# A nanobody on the helices of a STAS domain

The starting design is a nanobody lying across the helices of a STAS domain-containing protein from the Bacteroidota/Chlorobiota group.

Target: MMVSHQNAKAASIQLGTNVLGGADAVEFSTLVRELGDKGVTTLVIDMSNVQIMNSSGLGMLVASLSTMRKFGGTVKFAAVPEKVQTLLTMTHLNSVFQMYPTTQEALDSQ

Starting nanobody: QVQLVESGGGLVQAGGSLRLSCVVSGSTFNFFIAGWYRQAPGKQRELVAAITGGGSTLYVDSVKGRFTISKDNAKKTVYLQMNSLKPEDTADYFCNLLLGPNVRDEVWGQGTQVTVSS

Here is the predicted structure of the unmutated complex.
């Protein structure tokens, strides 16, 4: 996972190929909390590398929204693969997670 | 074959509370995500709250702080606790399970009506 800061209040995390939870979920949750502690209120999850996601992986992304909301912020998705877009649309999770074609567009939508 | 049966709907005054239950049969209660959805007359079905198989929860803004989704693995049941009910919460409430990562693994219940009087 790679983190980029746009400014003091906006950051992005680029996910890897497989979003399966496990040790990655612990690392991810720690990173999200650290960003919130530093004043980040807009977190963009860059999904451009994602090929596989299971329920534990989805669960860690869902948990990140709860964490960011505790800091008065939100989570946005960028570069979401077609299969994941379909899943989010079918479950209506797209009403909670705003999706953008690119990370920069998501960051600029503040 | 997986089936969902919702219960707990009814008529309640504004400010009141209801607890909806969604009992799952025909599965081991292993699911990708479960959700409560609602549909008011003349409106599209909308998400209210969701819970992942691992227990992570999310809520739409209109119900945050008032509604709580939970699950009981032993009873194979998904709950929606609805507090501080408002007339705009009036709708048919539906339970949905996505059993796996494929969108074809979706199962819907028949729904339970909630009516909130002013």
């Amino acid at each position: 996972m790679m983190v980029s800061h746009q400014n003091a209040k906006a950051a992005s995390i680029q996910l890897g190929t497989n979003v399966l939870g496990g040790a990655d979920a612990v690392e991810f949750s720690t990173l999200v909390r650290e960003l919130g502690d530093k004043g980040v209120t807009t977190l963009v999850i860059d999904m451009s590398n994602v090929q596989i996601m299971n329920s534990s992986g989805l669960g860690m992304l869902v948990a990140s929204l709860s964490t960011m909301r505790k800091f008065g912020g939100t989570v946005k998705f960028a570069a979401v693969p077609e299969k994941v877009q379909t899943l989010l649309t079918m479950t209506h999770l797209n009403s909670v997670f705003q999706m953008y074609p690119t990370t920069q567009e998501a960051l600029d939508s503040q | 074959q997986v089936q969902l049966v919702e219960s707990g709907g009814g008529l309640v005054q504004a400010g009141g509370s209801l607890r909806l239950s969604c009992v799952v049969s025909g599965s081991t209660f292993n699911f990708f995500i479960a959700g409560w959805y609602r549909q008011a007359p003349g409106k599209q079905r909308e998400l209210v709250a969701a819970i992942t198989g691992g227990g992570s929860t999310l809520y739409v803004d209109s119900v945050k702080g008032r509604f709580t989704i939970s699950k009981d693995n032993a009873k194979k049941t998904v709950y929606l606790q609805m507090n501080s009910l408002k007339p705009e919460d009036t709708a048919d409430y539906f339970c949905n399970l996505l059993l796996g990562p494929n969108v074809r693994d979706e199962v819907w219940g028949q729904g339970t009506q909630v009516t909130v009087s002013s």

Numbering runs sequentially along each chain, not by an antibody scheme. Binder Phe32, in the CDR1 loop, rests near target Ser55, while CDR2 covers target Gly59 and Val62. CDR3 reaches target Leu87 and Met90, and the framework meets target Thr91, His92 and Leu93.

All structures and changes in binding here are computed, and none has been checked by experiment. Each trial edits the reference, the best design so far.

## The three binding loops

What does tyrosine in place of binder Phe32 do? The phenylalanine touches target Asn54, Ser55, Leu58 and Leu87.

Result: Predicted affinity increases, and this becomes the reference. The nanobody shifts, setting Tyr32 against target Ser55 and Ser56 and giving binder Thr57 a backbone hydrogen bond to target Ser66. The added hydroxyl may favor serine neighbors over leucines.

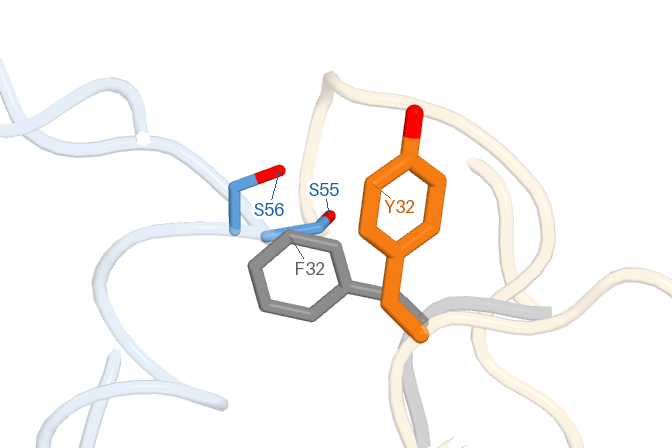
Tyrosine in place of Phe32 beside target Ser55 and Ser56, with the old side chain gray, the new one orange and target residues blue. In every panel, a dashed line is a polar contact in that particular model; the text counts only contacts that most of the models share.

What about phenylalanine in place of binder Ile33, with tyrosine in place of Leu58? Ile33 contacts target Leu58 and Gly59; binder Leu58 contacts target Val62, Leu65 and Val96.

Result: The variant is far inferior by the score, with no dependable pose. Either ring might crowd the helix.

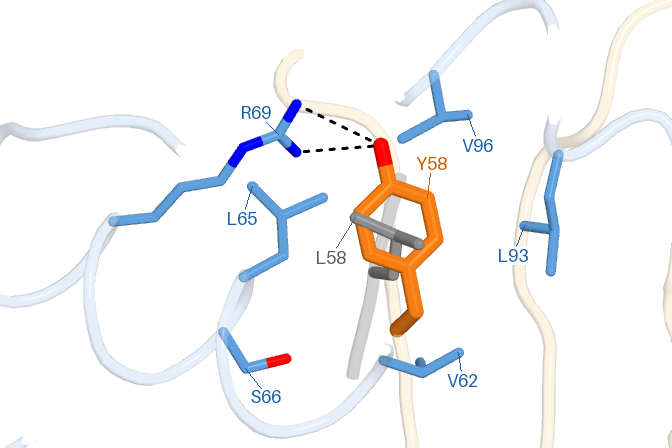
Tyrosine in place of binder Leu58, near target Val62, Leu65 and Val96.

How does CDR3 take glutamate in place of Val103 and tyrosine in place of Arg104? Both original residues touch target Met90, and the valine also meets target Leu58 and Leu87.

Result: Predicted affinity decreases sharply, and the placement becomes uncertain. Burying a charge among oily residues could be costly, though the tyrosine may also matter.

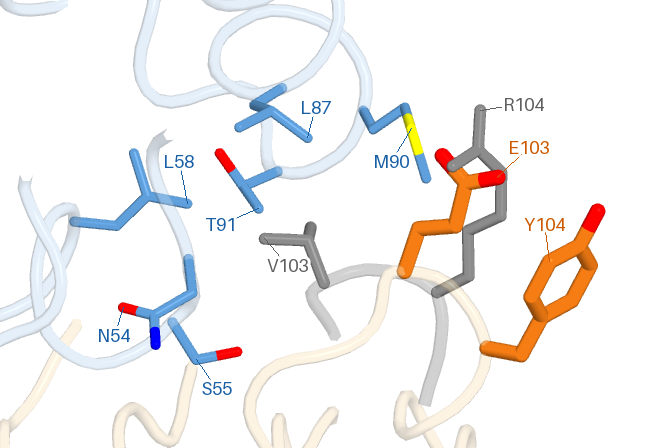
Glutamate in place of Val103 and tyrosine in place of Arg104, near target Leu58, Leu87 and Met90.

What happens with isoleucine in place of binder Leu58 alone? The leucine lies against target Val62, Leu65 and Val96.

Result: The design is predicted to bind more tightly and becomes the reference. Ile58 keeps the first two contacts and trades Val96 for target Ser66. Branching nearer the backbone may fit this surface better.

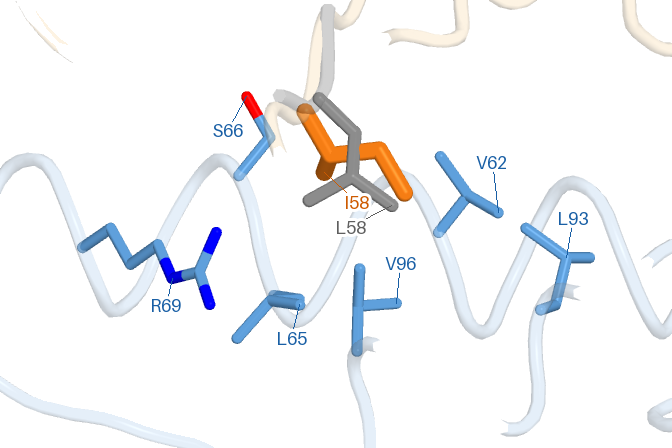
Isoleucine in place of binder Leu58, near target Val62, Leu65 and Ser66.

## CDR2 and its neighbors

Next door, what comes of leucine in place of binder Thr57, whose backbone hydrogen-bonds to target Ser66?

Result: The predicted effect is strongly negative. The bond survives, but the nanobody moves, and binder Tyr32, Ile33 and Ile58 lose contact with target Ser56, Gly59 and Leu65, respectively. Threonine may help hold the loop's shape.

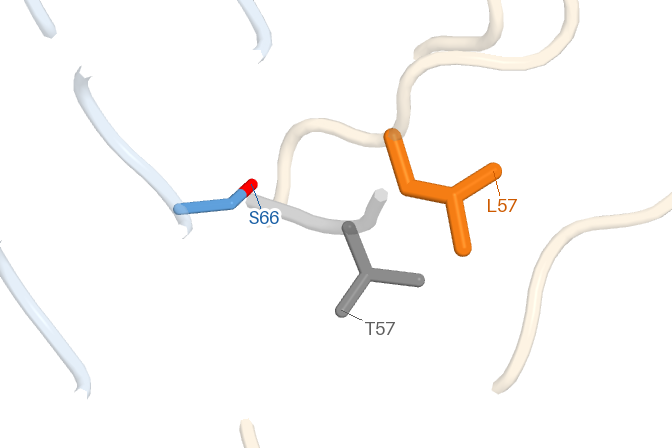
Leucine in place of Thr57, beside target Ser66.

How does CDR2 respond to tyrosine in place of Thr52 and phenylalanine in place of Ile58? Thr52 covers target Gly59 and Val62, while Ile58 meets target Val62, Leu65 and Ser66.

Result: This variant is predicted to bind much more weakly, and no reliable pose emerges. Two rings around target Val62 may be too bulky.

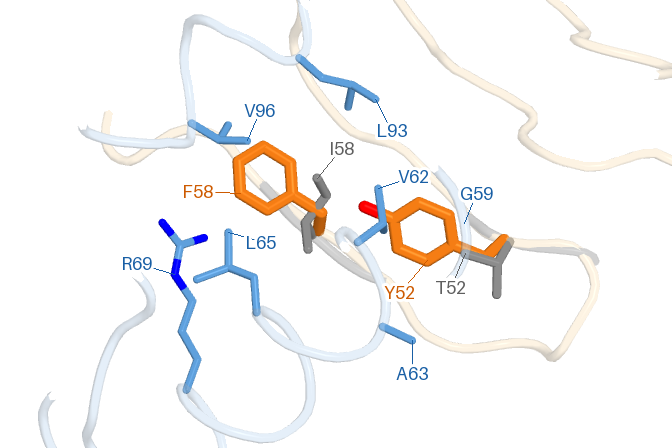
Tyrosine in place of Thr52 and phenylalanine in place of Ile58, near target Gly59, Val62 and Leu65.

Over in CDR3, what follows from alanine in place of Gly100? The glycine's backbone hydrogen-bonds to target Ser55.

Result: Predicted affinity decreases steeply. Ala100 makes no lasting contact, and the pose changes, pulling binder Ile33 off target Leu58 and Gly59. The loop probably needs a bend that glycine makes easily.

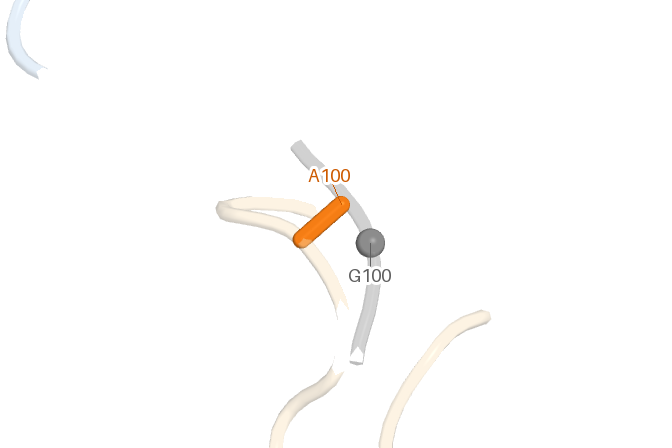
Alanine in place of Gly100, with no target residue close enough to draw.

What about threonine in place of both binder Ile33 and Tyr59? Ile33 sits on target Leu58 and Gly59, and Tyr59's backbone hydrogen-bonds to target Arg69.

Result: By the score, the pair is far inferior, and its position on the target is unresolved. Threonine at 33 may cover the nonpolar patch poorly, but the edits cannot be separated.

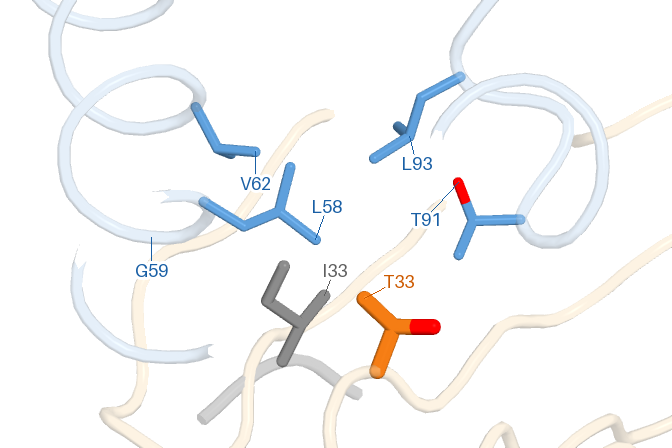
Threonine in place of Ile33, near target Leu58 and Gly59.

## Along the helix from target Ser55 to Ser66

What changes with arginine in place of binder Tyr32, which rests on target Ser55 and Ser56?

Result: The predicted effect is negative. Arg32 touches Ser55 and hydrogen-bonds to Ser56, but binder Leu98 loses its own contact with Ser55. A flexible, charged chain may be a poorer support than the ring.

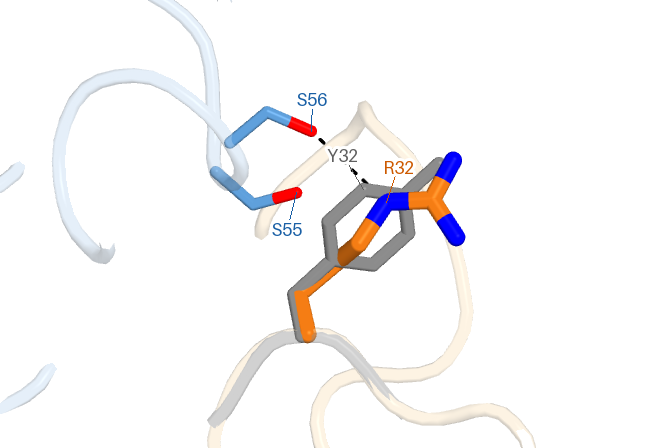
Arginine in place of Tyr32, beside target Ser55 and Ser56.

What does glycine in place of binder Ser56 do? The serine nestles against target Ala63.

Result: Predicted affinity decreases greatly, leaving no trustworthy pose. Glycine removes the side chain and may loosen CDR2.

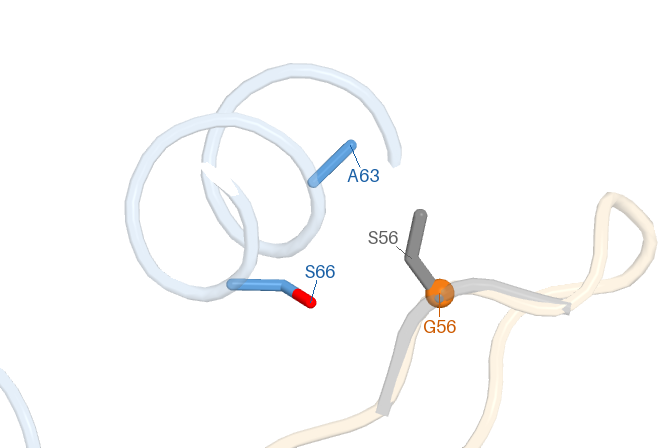
Glycine in place of binder Ser56, near target Ala63 and Ser66.

How do valine in place of binder Ile58 and aspartate in place of Asn102 fare? Ile58 contacts target Val62, Leu65 and Ser66; Asn102 only grazes target Ser55.

Result: The pair is predicted to bind much more tightly and becomes the reference. Val58 meets target Val62, Leu65 and Val96, while Asp102 remains peripheral. Binder Leu47 gains target Leu93, and binder Val103 trades target Leu58 for Thr91. The smaller valine may improve the seating, but neither edit is tested alone.

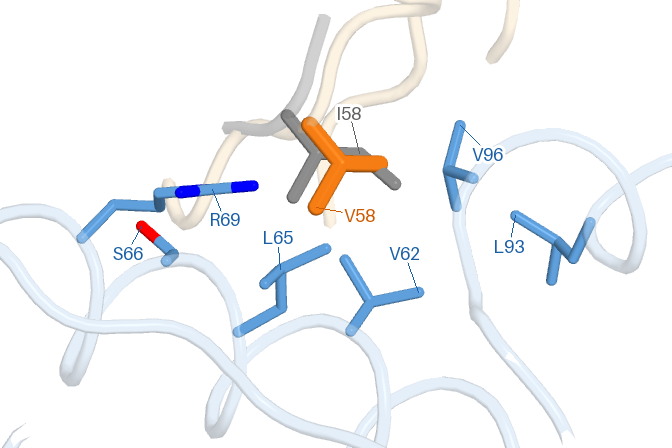
Valine in place of Ile58, near target Val62, Leu65 and Val96.

What about lysine in place of binder Ser56, with proline in place of Gly100? The serine touches target Ala63, and the glycine's backbone bonds to target Ser55.

Result: The predicted effect is heavily negative, with no convincing pose. Lysine could be too long for its spot, and proline could block the bend in CDR3.

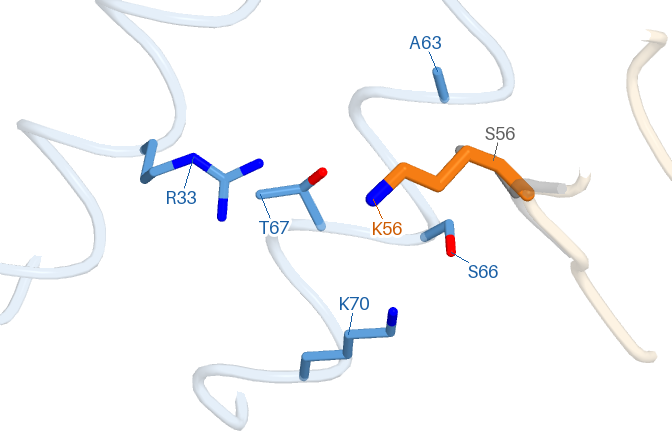
Lysine in place of binder Ser56, near target Ala63, Ser66 and Lys70.

In this setting, what does phenylalanine in place of binder Tyr32 do? The tyrosine still lies on target Ser55 and Ser56.

Result: The reversion is predicted to bind far more weakly. Phe32 returns to target Asn54, Ser55, Leu58 and Leu87, and the shifted nanobody loses Ile33's hold on target Leu58 and Gly59. The hydroxyl appears to steer the whole pose.

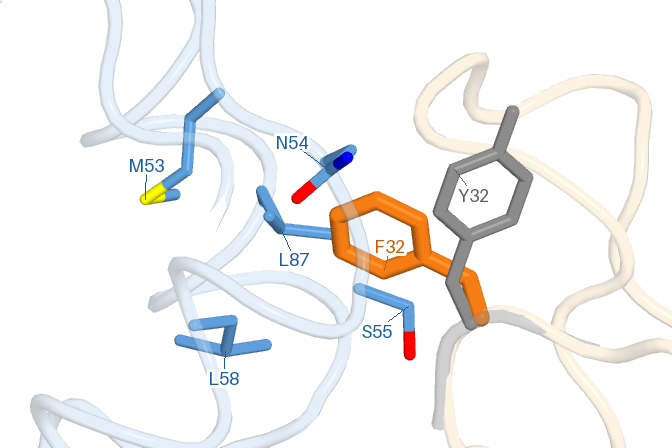
Phenylalanine in place of Tyr32, near target Asn54, Ser55, Leu58 and Leu87.

## Near target Val96 and Ser55

And phenylalanine in place of binder Tyr59, which merely brushes target Val96?

Result: Predicted affinity is essentially unchanged, so the reference stays. Phe59 is equally peripheral, although binder Val58 loses contact with target Val96. This hydroxyl seems dispensable.

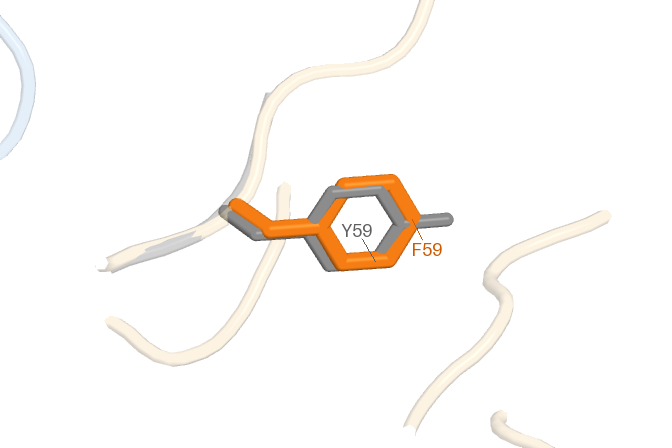
Phenylalanine in place of Tyr59, with no target residue near enough to show.

What comes of leucine in place of binder Tyr32, the neighbor of target Ser55 and Ser56?

Result: The design is markedly inferior by the score. Leu32 reaches only Ser55, and binder Thr52 leaves target Gly59. With arginine and phenylalanine also trailing, the position seems to need both ring and hydroxyl.

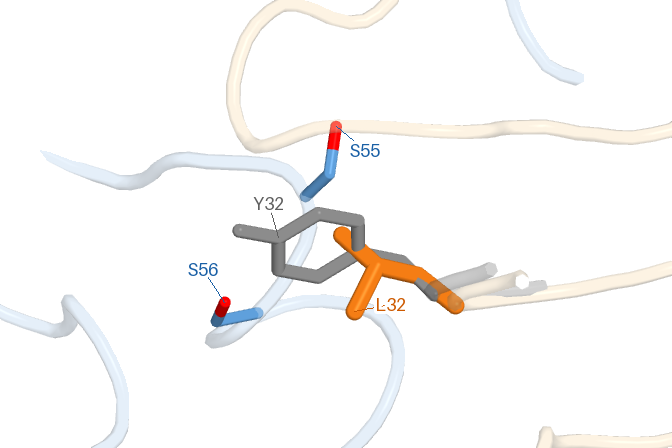
Leucine in place of Tyr32, beside target Ser55 and Ser56.

How does CDR3 handle glutamine in place of Leu98? The leucine presses against target Ser55.

Result: Predicted affinity decreases drastically. Gln98 touches target Leu87 instead, and the nanobody slides, breaking binder Thr57's bond to target Ser66. Leucine's nonpolar bulk may brace the pose.

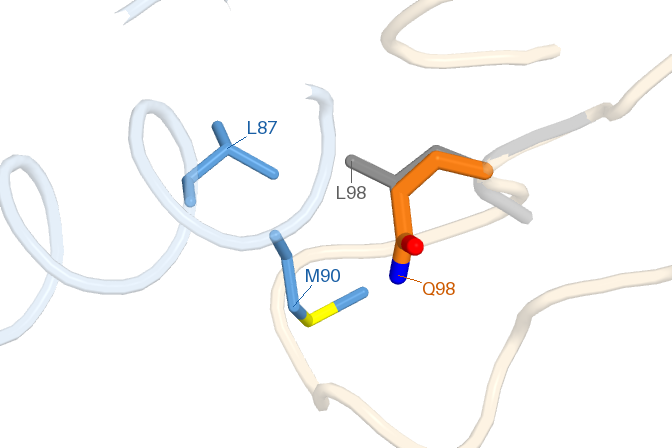
Glutamine in place of Leu98, near target Leu87 and Met90.

What about asparagine in place of binder Leu98, at that same contact with target Ser55?

Result: The variant is predicted to bind more weakly. Asn98 hydrogen-bonds to Ser55, but that apparently does not repay the lost nonpolar packing.

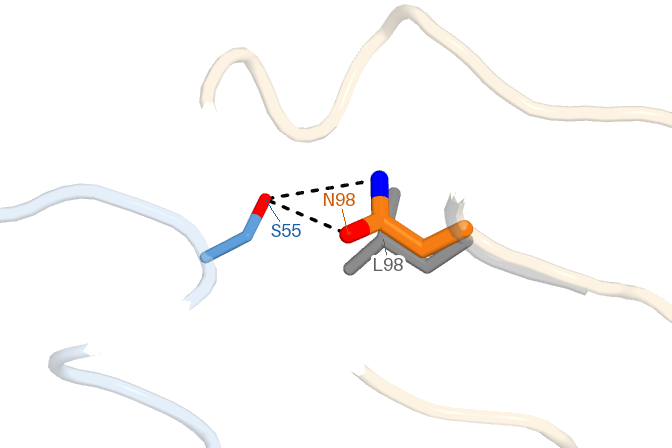
Asparagine in place of Leu98, beside target Ser55.

## What this target wants

The best design carries Tyr32, Val58 and Asp102. It is predicted to bind much more tightly than the start, and its interface is modelled with confidence.

Final nanobody: QVQLVESGGGLVQAGGSLRLSCVVSGSTFNFYIAGWYRQAPGKQRELVAAITGGGSTVYVDSVKGRFTISKDNAKKTVYLQMNSLKPEDTADYFCNLLLGPDVRDEVWGQGTQVTVSS

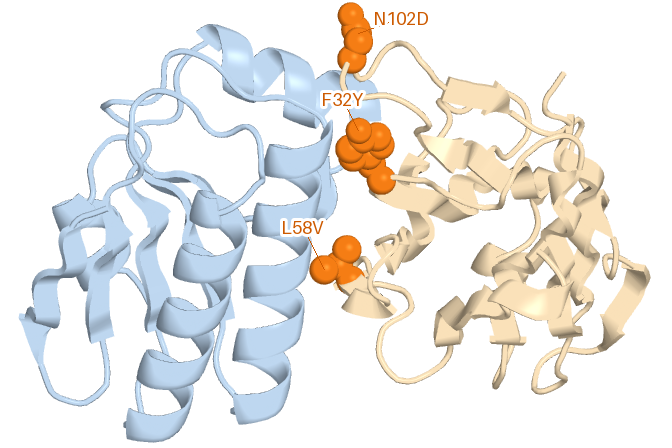
The final complex, target pale blue and binder pale orange, with side chains changed from the start as orange spheres.

Around target Ser55, the predictions favor a binder with tyrosine at 32, nonpolar leucine at 98 and glycine at 100, where the backbones of Gly100 and Pro101 supply hydrogen bonds. Further along the helix, they favor keeping binder Ser56 and Thr57, with a compact, branched hydrocarbon at 58. Valine there, paired with Asp102, does best.

Binder Ile33, Thr52, Val103 and Arg104 also carry the modelled interface, though they are changed only in paired edits. The untested framework residues Tyr37 and Leu47 cover target Thr91, His92 and Leu93.

The predictions argue against polar amides at binder position 98, added side chains at 100 and, more tentatively, aromatic rings at 33, 52 and 58 or a charge at 103. They favor a close fit that preserves the pose, and a new hydrogen bond alone does not make up for lost packing.